Biochemist: The target is NrdH-redoxin: MQERQTAAIVMYTTDWCPDCWRAKEIMKAMQVPYTEVNIIHDEEAAEEVIRLNNGYRSVPTIVFPDGTVLTEPNTTTLVHKLQSLQ

The starting nanobody, numbered sequentially along its chain, is: QVQLVETGGGLVQPGGSLRLSCTASGFTSTISIDYWVRQAPGKGLEWLSGILGSSGETSYARSVKGRFTISRDNAKNTLYLQMNSLQPDDTAVYFCVKEVFDLLTLEWIDYWGQGTQVTVSS

Co-folded model of the target and the binder:
Amino acid sequence: MQERQTAAIVMYTTDWCPDCWRAKEIMKAMQVPYTEVNIIHDEEAAEEVIRLNNGYRSVPTIVFPDGTVLTEPNTTTLVHKLQSLQ
Amino acid sequence: QVQLVETGGGLVQPGGSLRLSCTASGFTSTISIDYWVRQAPGKGLEWLSGILGSSGETSYARSVKGRFTISRDNAKNTLYLQMNSLQPDDTAVYFCVKEVFDLLTLEWIDYWGQGTQVTVSS
């Protein structure tokens, strides 16, 4: 069986991250697909987050197909961005 | 009226178990995060475990992982916390919290139960 192509939106998270939980709940409630990458045990992903955030391990970090990166967005910012993809 | 009602607290010996329940009523939004927090005497709030409203995904604080289990019965609008291997430092008031996303204001709003006392003592 051929594996489905992953969603174009990537969200970097950790195990204990209340802001990540809010972001995930919003994405799922709006039925916007994304790929979650937990960085706790993924050194390459953690290095990518550090690169995207000028040296900080900030989560959630959400990478959009248009090149936009949202780091620790408040819910209003996230909802507006997701709506713009319509 | 929105309401959260906690039950299941009480006195238990070290090593014992308790199951807390939190029944929700009056909520219309399904965009929510349910979680448990506790407050020990003289201390601040400690988050313990949460469950996402849309996916059912769960998470746990390191201090309780492996001993506590969060679950939810959507048909009964009831959130549970199964607490095993209780020790004296688990003594606290336990609160259920429902954080609900308000579609009109685009804000998260917290609703809290009144708390239930758990005392672990010989």

Structural biologist: All the structures and outcomes here are computed from models of the interface, and none is measured.

Biochemist: What does I33D+L52W do to the nanobody?

Structural biologist: It is predicted to be very harmful, so the starting design remains the parent. Ile33 in CDR1 rests against the target's Trp21 and Arg22, and Leu52 in CDR2 also meets Trp21. The mutant has no reliably modelled position on the target. Burying a charge or crowding Trp21 could be responsible, but the changes aren't tested separately.

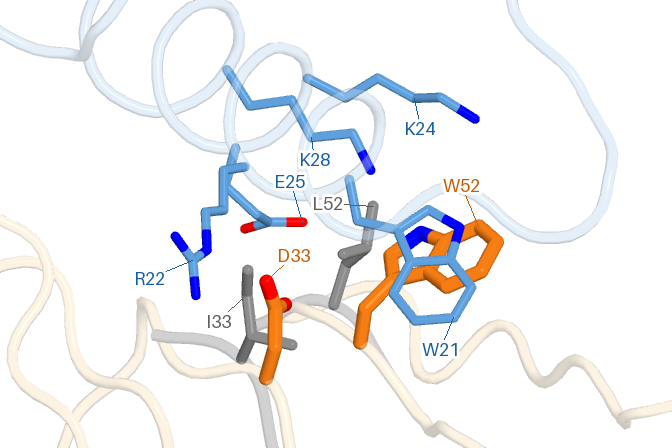
I33D+L52W near target Trp21 and Arg22, with old side chains gray, new ones orange and target residues blue. Dashes in these pictures mark polar contacts in a single prediction; the discussion ignores those that don't recur across predictions.

Biochemist: What about S54H, in CDR2?

Structural biologist: The modelled interface improves, and this becomes the parent. Histidine keeps serine's backbone and side-chain hydrogen bonds to target Glu25, while also packing against Glu25, Lys28 and Ala29. Its ring probably helps by covering more of that helix without giving up the polar contacts.

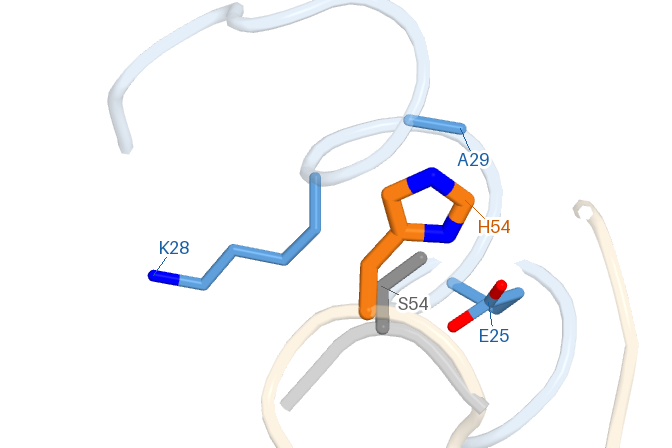
S54H beside target Glu25, Lys28 and Ala29.

Biochemist: And S32R, in CDR1?

Structural biologist: That is predicted to diminish binding, and is dropped. Both residues make a backbone hydrogen bond to target Glu25. Arginine gains no salt bridge, though the contacts don't explain why it does worse.

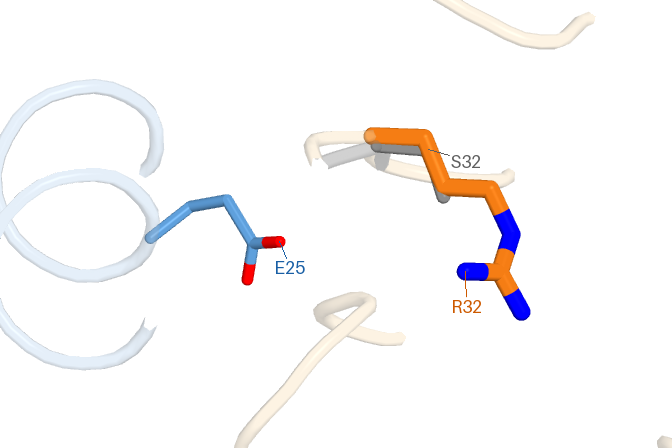
S32R beside target Glu25.

Biochemist: How does G53V+E57R fare?

Structural biologist: By the model, it is far less likely to bind, so the parent stays. In CDR2, Gly53 makes a backbone hydrogen bond to target Glu25, and Glu57 forms a salt bridge with target Lys24. No dependable arrangement emerges for the mutant. Branched valine might strain the loop, or the reversed charge might repel Lys24.

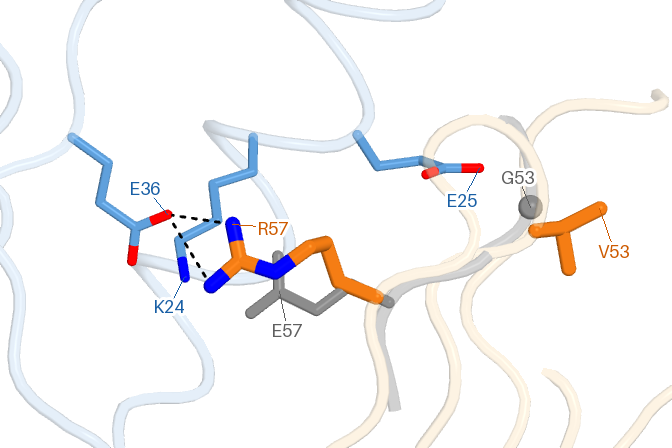
G53V+E57R with target Lys24, Glu25 and Glu36.

Biochemist: What happens with T30D+G53R?

Structural biologist: The pair is predicted to be helpful, and both changes are carried forward. Position 30 in CDR1 still only grazes target Glu25, and position 53 keeps its backbone bond to that residue. These unchanged contacts don't explain the gain, and neither change can take the credit alone.

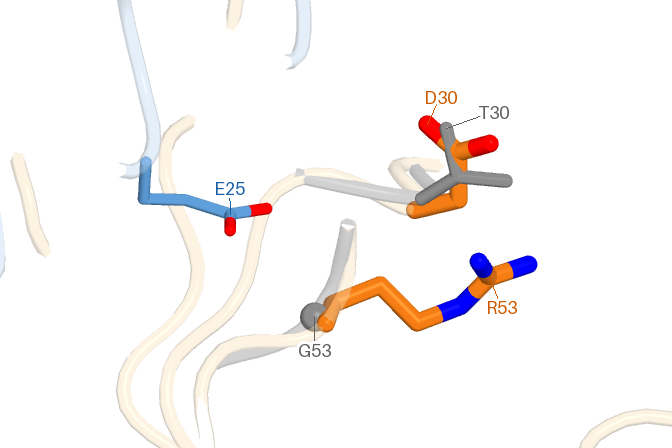
T30D+G53R near target Glu25.

Biochemist: And E57G on that parent?

Structural biologist: The modelled interface deteriorates sharply, so Glu57 stays. Glycine removes a like charge near target Glu36, but also the salt bridge to Lys24. Contacts with target Glu25 shift too: the nanobody's Leu52 and Ser55 gain some, while Ile31 loses its packing there and Ser32 and His54 lose hydrogen bonds. The bridge may help hold the loops in register.

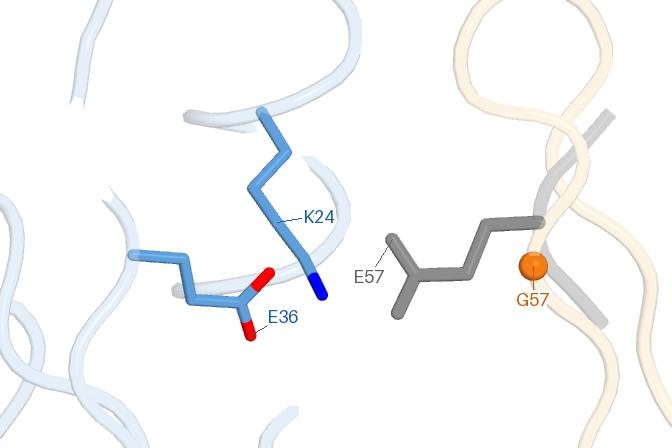
E57G with target Lys24 and Glu36.

Biochemist: What does W108F do in CDR3?

Structural biologist: It is predicted to be harmless, but offers no gain and isn't kept. Tryptophan lies against target Arg22, Glu25, Ile26 and Thr75, and hydrogen-bonds to Thr75. Phenylalanine, smaller and lacking a donor, loses that bond and the Glu25 contact. A new backbone bond between the nanobody's Leu106 and Thr75 may compensate.

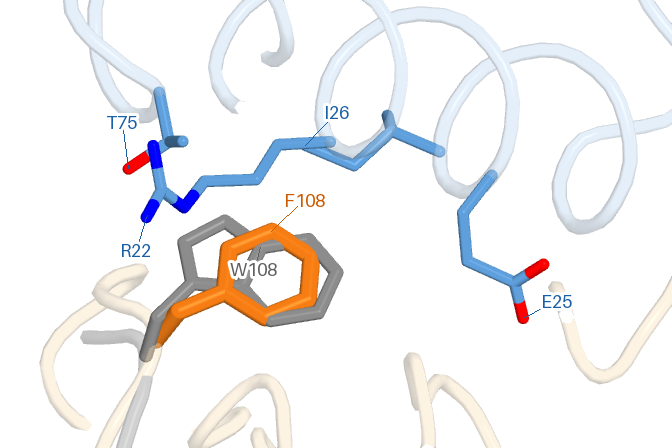
W108F among target Arg22, Glu25, Ile26 and Thr75.

Biochemist: And I51M, in CDR2?

Structural biologist: The modelled interface is about as good as before, and Ile51 stays. Neither side chain touches the target consistently, which may explain the tolerance. The nanobody's Tyr35 picks up a contact with target Trp21, without evident benefit.

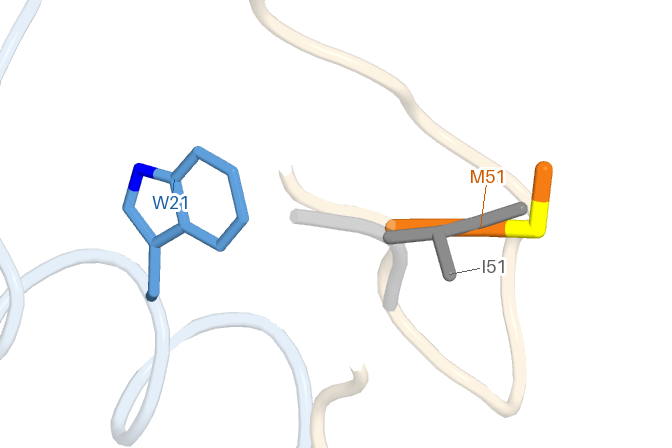
I51M shown with target Trp21.

Biochemist: How about F101Y, in CDR3?

Structural biologist: Predicted binding is essentially unchanged, so the parent keeps Phe101. Its ring sits against target Ile26, Thr75 and Val79. Tyrosine retains Ile26 and Thr75 but loses Val79, suggesting that either aromatic ring covers enough of this patch.

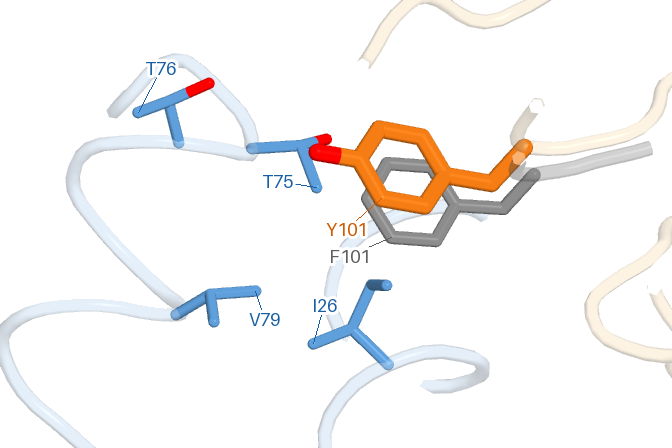
F101Y near target Ile26, Thr75 and Val79.

Biochemist: What comes of H54W?

Structural biologist: It is predicted to diminish binding greatly, and is discarded. Tryptophan keeps the backbone bond to target Glu25 and packing with Glu25 and Ala29, but loses the side-chain hydrogen bond and the Lys28 contact. The nanobody's Ile31 also comes off Glu25. The larger ring probably cannot sit as histidine does.

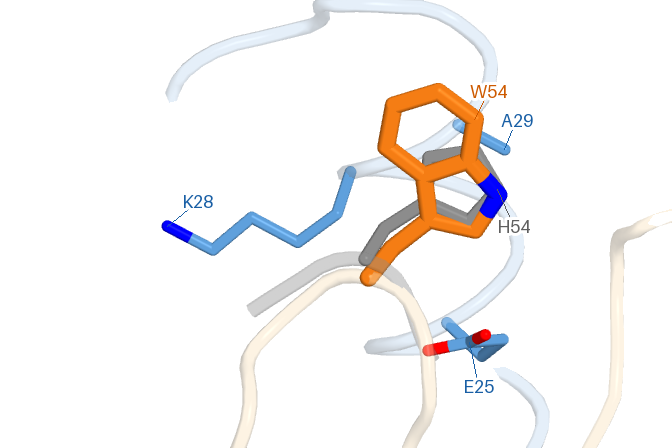
H54W beside target Glu25, Lys28 and Ala29.

Biochemist: And H54S, restoring the starting residue?

Structural biologist: This mutant is much less likely to bind, by the model, so His54 stays. Serine preserves the hydrogen bonds to target Glu25 and touches Lys28, but no longer packs against Glu25 or Ala29. New contacts from the nanobody's Tyr35 and Ala61 to target Trp21 and Trp16 don't make up for it. Hydrogen bonding alone seems insufficient here.

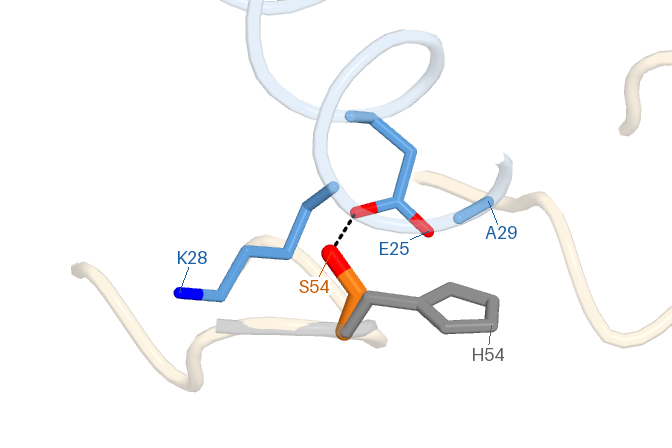
H54S beside target Glu25, Lys28 and Ala29.

Biochemist: What about I51N+H54Y?

Structural biologist: Together they are predicted to be harmful, and neither is kept. Position 51 still has no lasting target contact. Tyrosine covers target Glu25, Lys28 and Ala29 and keeps the backbone bond, but lacks histidine's side-chain bond. The nanobody's Ile31 and Ser32 also lose their Glu25 contacts. That fits a need for both packing and bonding at 54, although Asn51 may contribute.

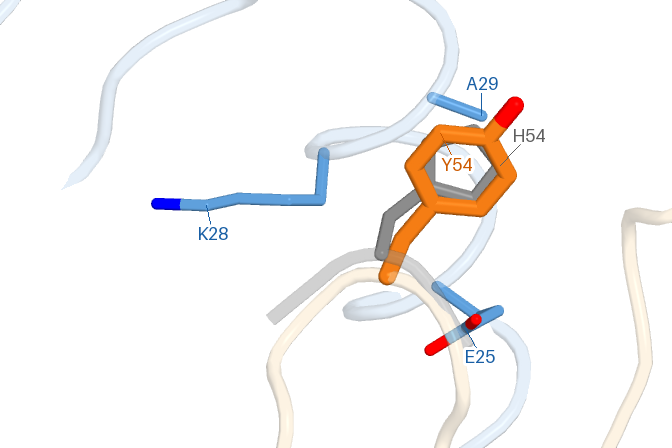
H54Y beside target Glu25, Lys28 and Ala29.

Biochemist: And H54S+S55T?

Structural biologist: The modelled interface deteriorates badly, and the parent stands. Thr55 in CDR2 touches target Lys28 just as serine does. Ser54 again gives up packing against target Glu25 and Ala29, and the nanobody's Ser32 loses its backbone bond. H54S alone is similarly costly, so threonine offers no apparent rescue.

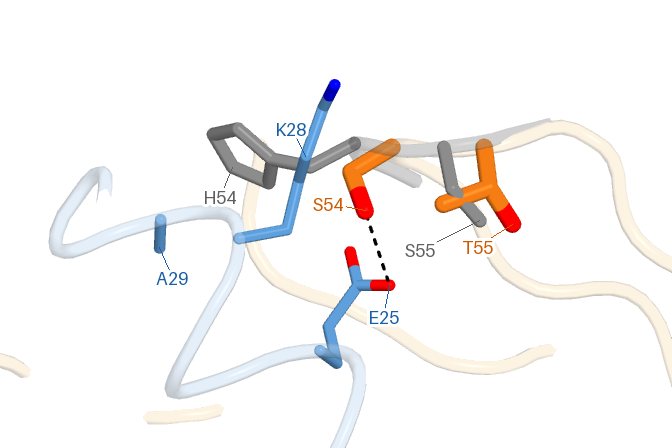
H54S+S55T with target Glu25, Lys28 and Ala29.

Biochemist: How does I31L+R53V turn out?

Structural biologist: It is predicted to be very harmful, and is dropped. In the parent, Ile31 in CDR1 leans on target Glu25 and Ala29, and Arg53 makes the backbone bond to Glu25. The mutant cannot be placed with any certainty. Both mutants carrying Val53 behave this way, which casts suspicion on valine, but each includes another change.

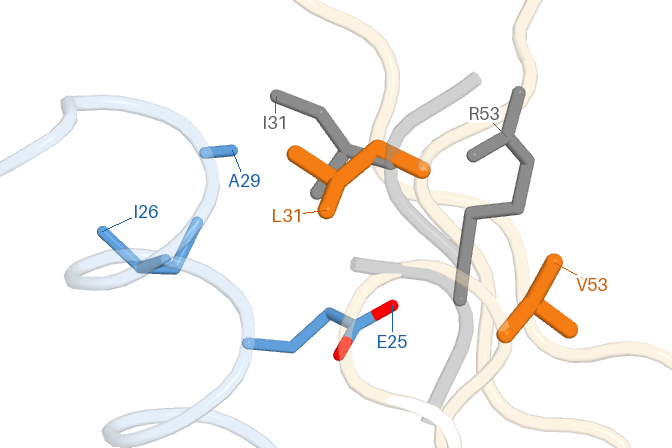
I31L+R53V near target Glu25, Ile26 and Ala29.

Biochemist: What does S59I do in CDR2?

Structural biologist: It is predicted to boost binding, and joins the parent. Serine only brushes target Trp21, whereas isoleucine packs against both Trp21 and the loop residue Trp16. A larger hydrophobic side chain plausibly suits those rings. The nanobody's Tyr35 gains contact with Trp21 and its Ala61 with Trp16, while framework Trp47 leaves both and Trp108 loses its hydrogen bond to target Thr75.

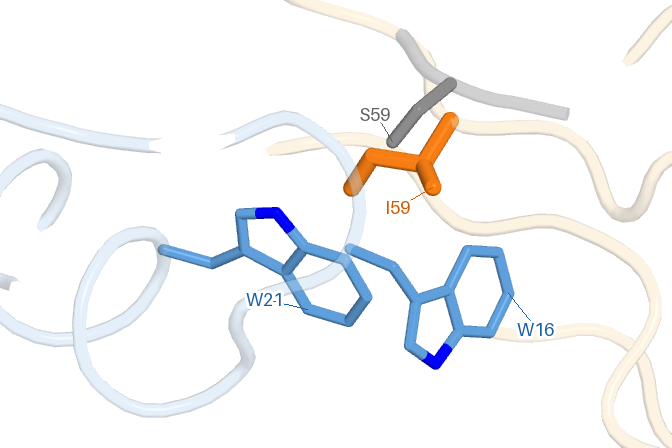
S59I beside target Trp16 and Trp21.

Biochemist: And S55M?

Structural biologist: By the model, that mutant is less likely to bind, so Ser55 remains. Methionine keeps the contact with target Lys28, reaches Lys24 and adds a backbone bond to Glu25. The contacts don't explain the loss, and show that touching more of the target needn't help.

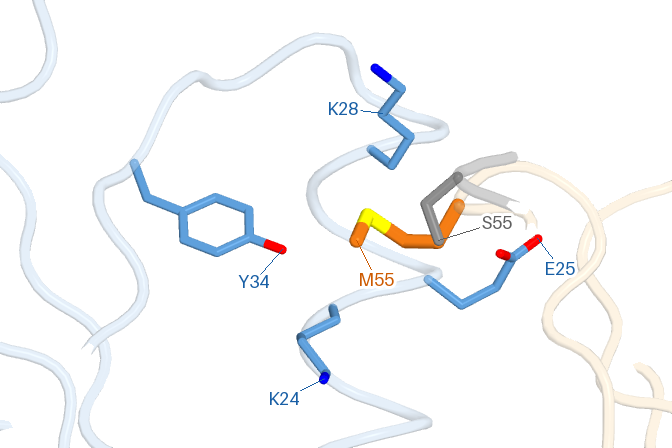
S55M with target Lys24, Glu25 and Lys28.

Biochemist: What about S32T?

Structural biologist: The change is predicted to be harmless, though with no advantage it isn't adopted. Threonine makes the same backbone bond to target Glu25 as serine, and its extra methyl group seems to be accommodated.

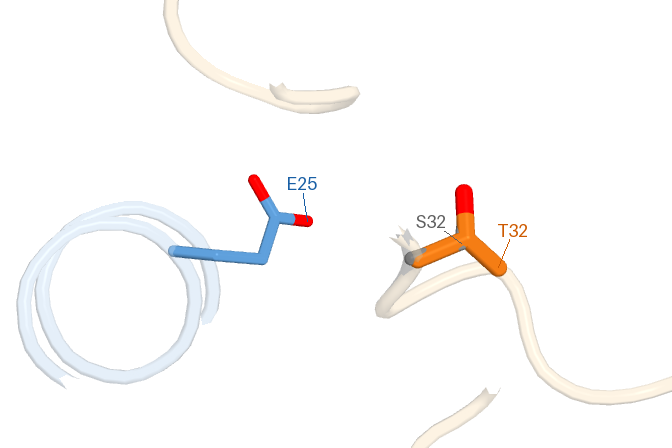
S32T beside target Glu25.

Biochemist: How does I59T+L106Y fare?

Structural biologist: The modelled interface deteriorates, and both changes are dropped. Thr59 keeps target Trp21 but loses Trp16. In CDR3, Tyr106 retains leucine's contacts with target Thr76 and Val79 and adds His80. The nanobody's Trp47 returns to the target tryptophans, and Trp108 regains its Thr75 bond. Reduced hydrophobic packing at 59 is a plausible cause, but tyrosine could share the blame.

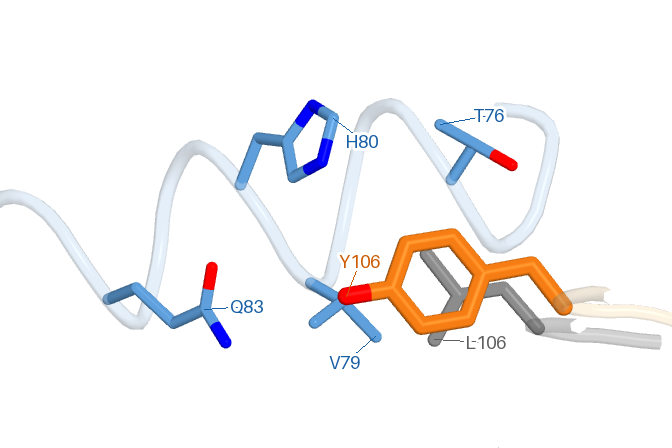
L106Y near target Thr76, Val79 and His80.

Biochemist: And E57R by itself?

Structural biologist: It is predicted to diminish binding severely, so Glu57 stays. Arginine forms a salt bridge with target Glu36 but puts a positive charge beside Lys24. The nanobody's Ile59 and Ala61 lose target Trp16, while Trp47 and Trp108 recover their earlier contacts. Together with E57G, this suggests that Lys24 is the partner that matters.

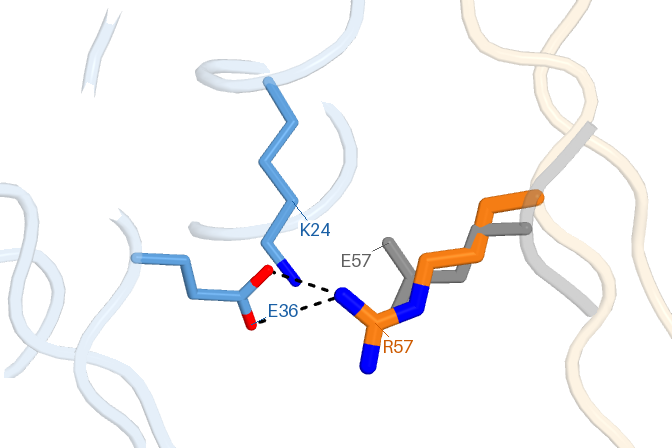
E57R with target Lys24 and Glu36.

Biochemist: Which design comes out best overall?

Structural biologist: The one carrying T30D+G53R+S54H+S59I, which by the model is far more likely to bind than the starting nanobody and has a confidently predicted interface. Its sequence is: QVQLVETGGGLVQPGGSLRLSCTASGFTSDISIDYWVRQAPGKGLEWLSGILRHSGETIYARSVKGRFTISRDNAKNTLYLQMNSLQPDDTAVYFCVKEVFDLLTLEWIDYWGQGTQVTVSS

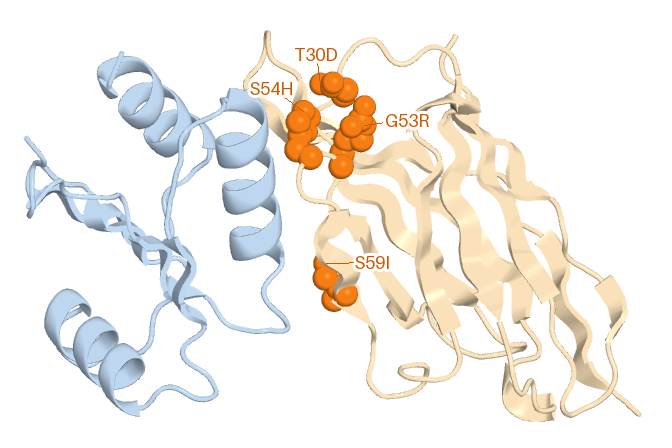
The whole final complex, with the target pale blue, the nanobody pale orange and side chains that differ from the start as orange spheres.

Biochemist: So what does this target want from a binder?

Structural biologist: The predictions favor a close fit along the target helix bearing Glu25, with backbone hydrogen bonds from nanobody positions 32, 53 and 54. They prefer histidine at 54, which both packs and hydrogen-bonds, glutamate at 57 to pair with target Lys24, and hydrophobic isoleucine at 59 against target Trp16 and Trp21. Asp30 and Arg53 are favored as a pair, for unclear reasons.

Around these, the nanobody's Ile33, Tyr35 and Leu52 cover target Trp21, and its Glu99 pairs with target Arg22. Aromatic rings at 101 and 108 meet target Ile26, with some freedom in ring type.

The predictions argue against removing or reversing the charge at 57, replacing His54 with serine or tryptophan, and putting arginine at 32 or methionine at 55. Valine at 53, tyrosine at 54 and I33D+L52W also look risky, though that evidence comes only from combined changes.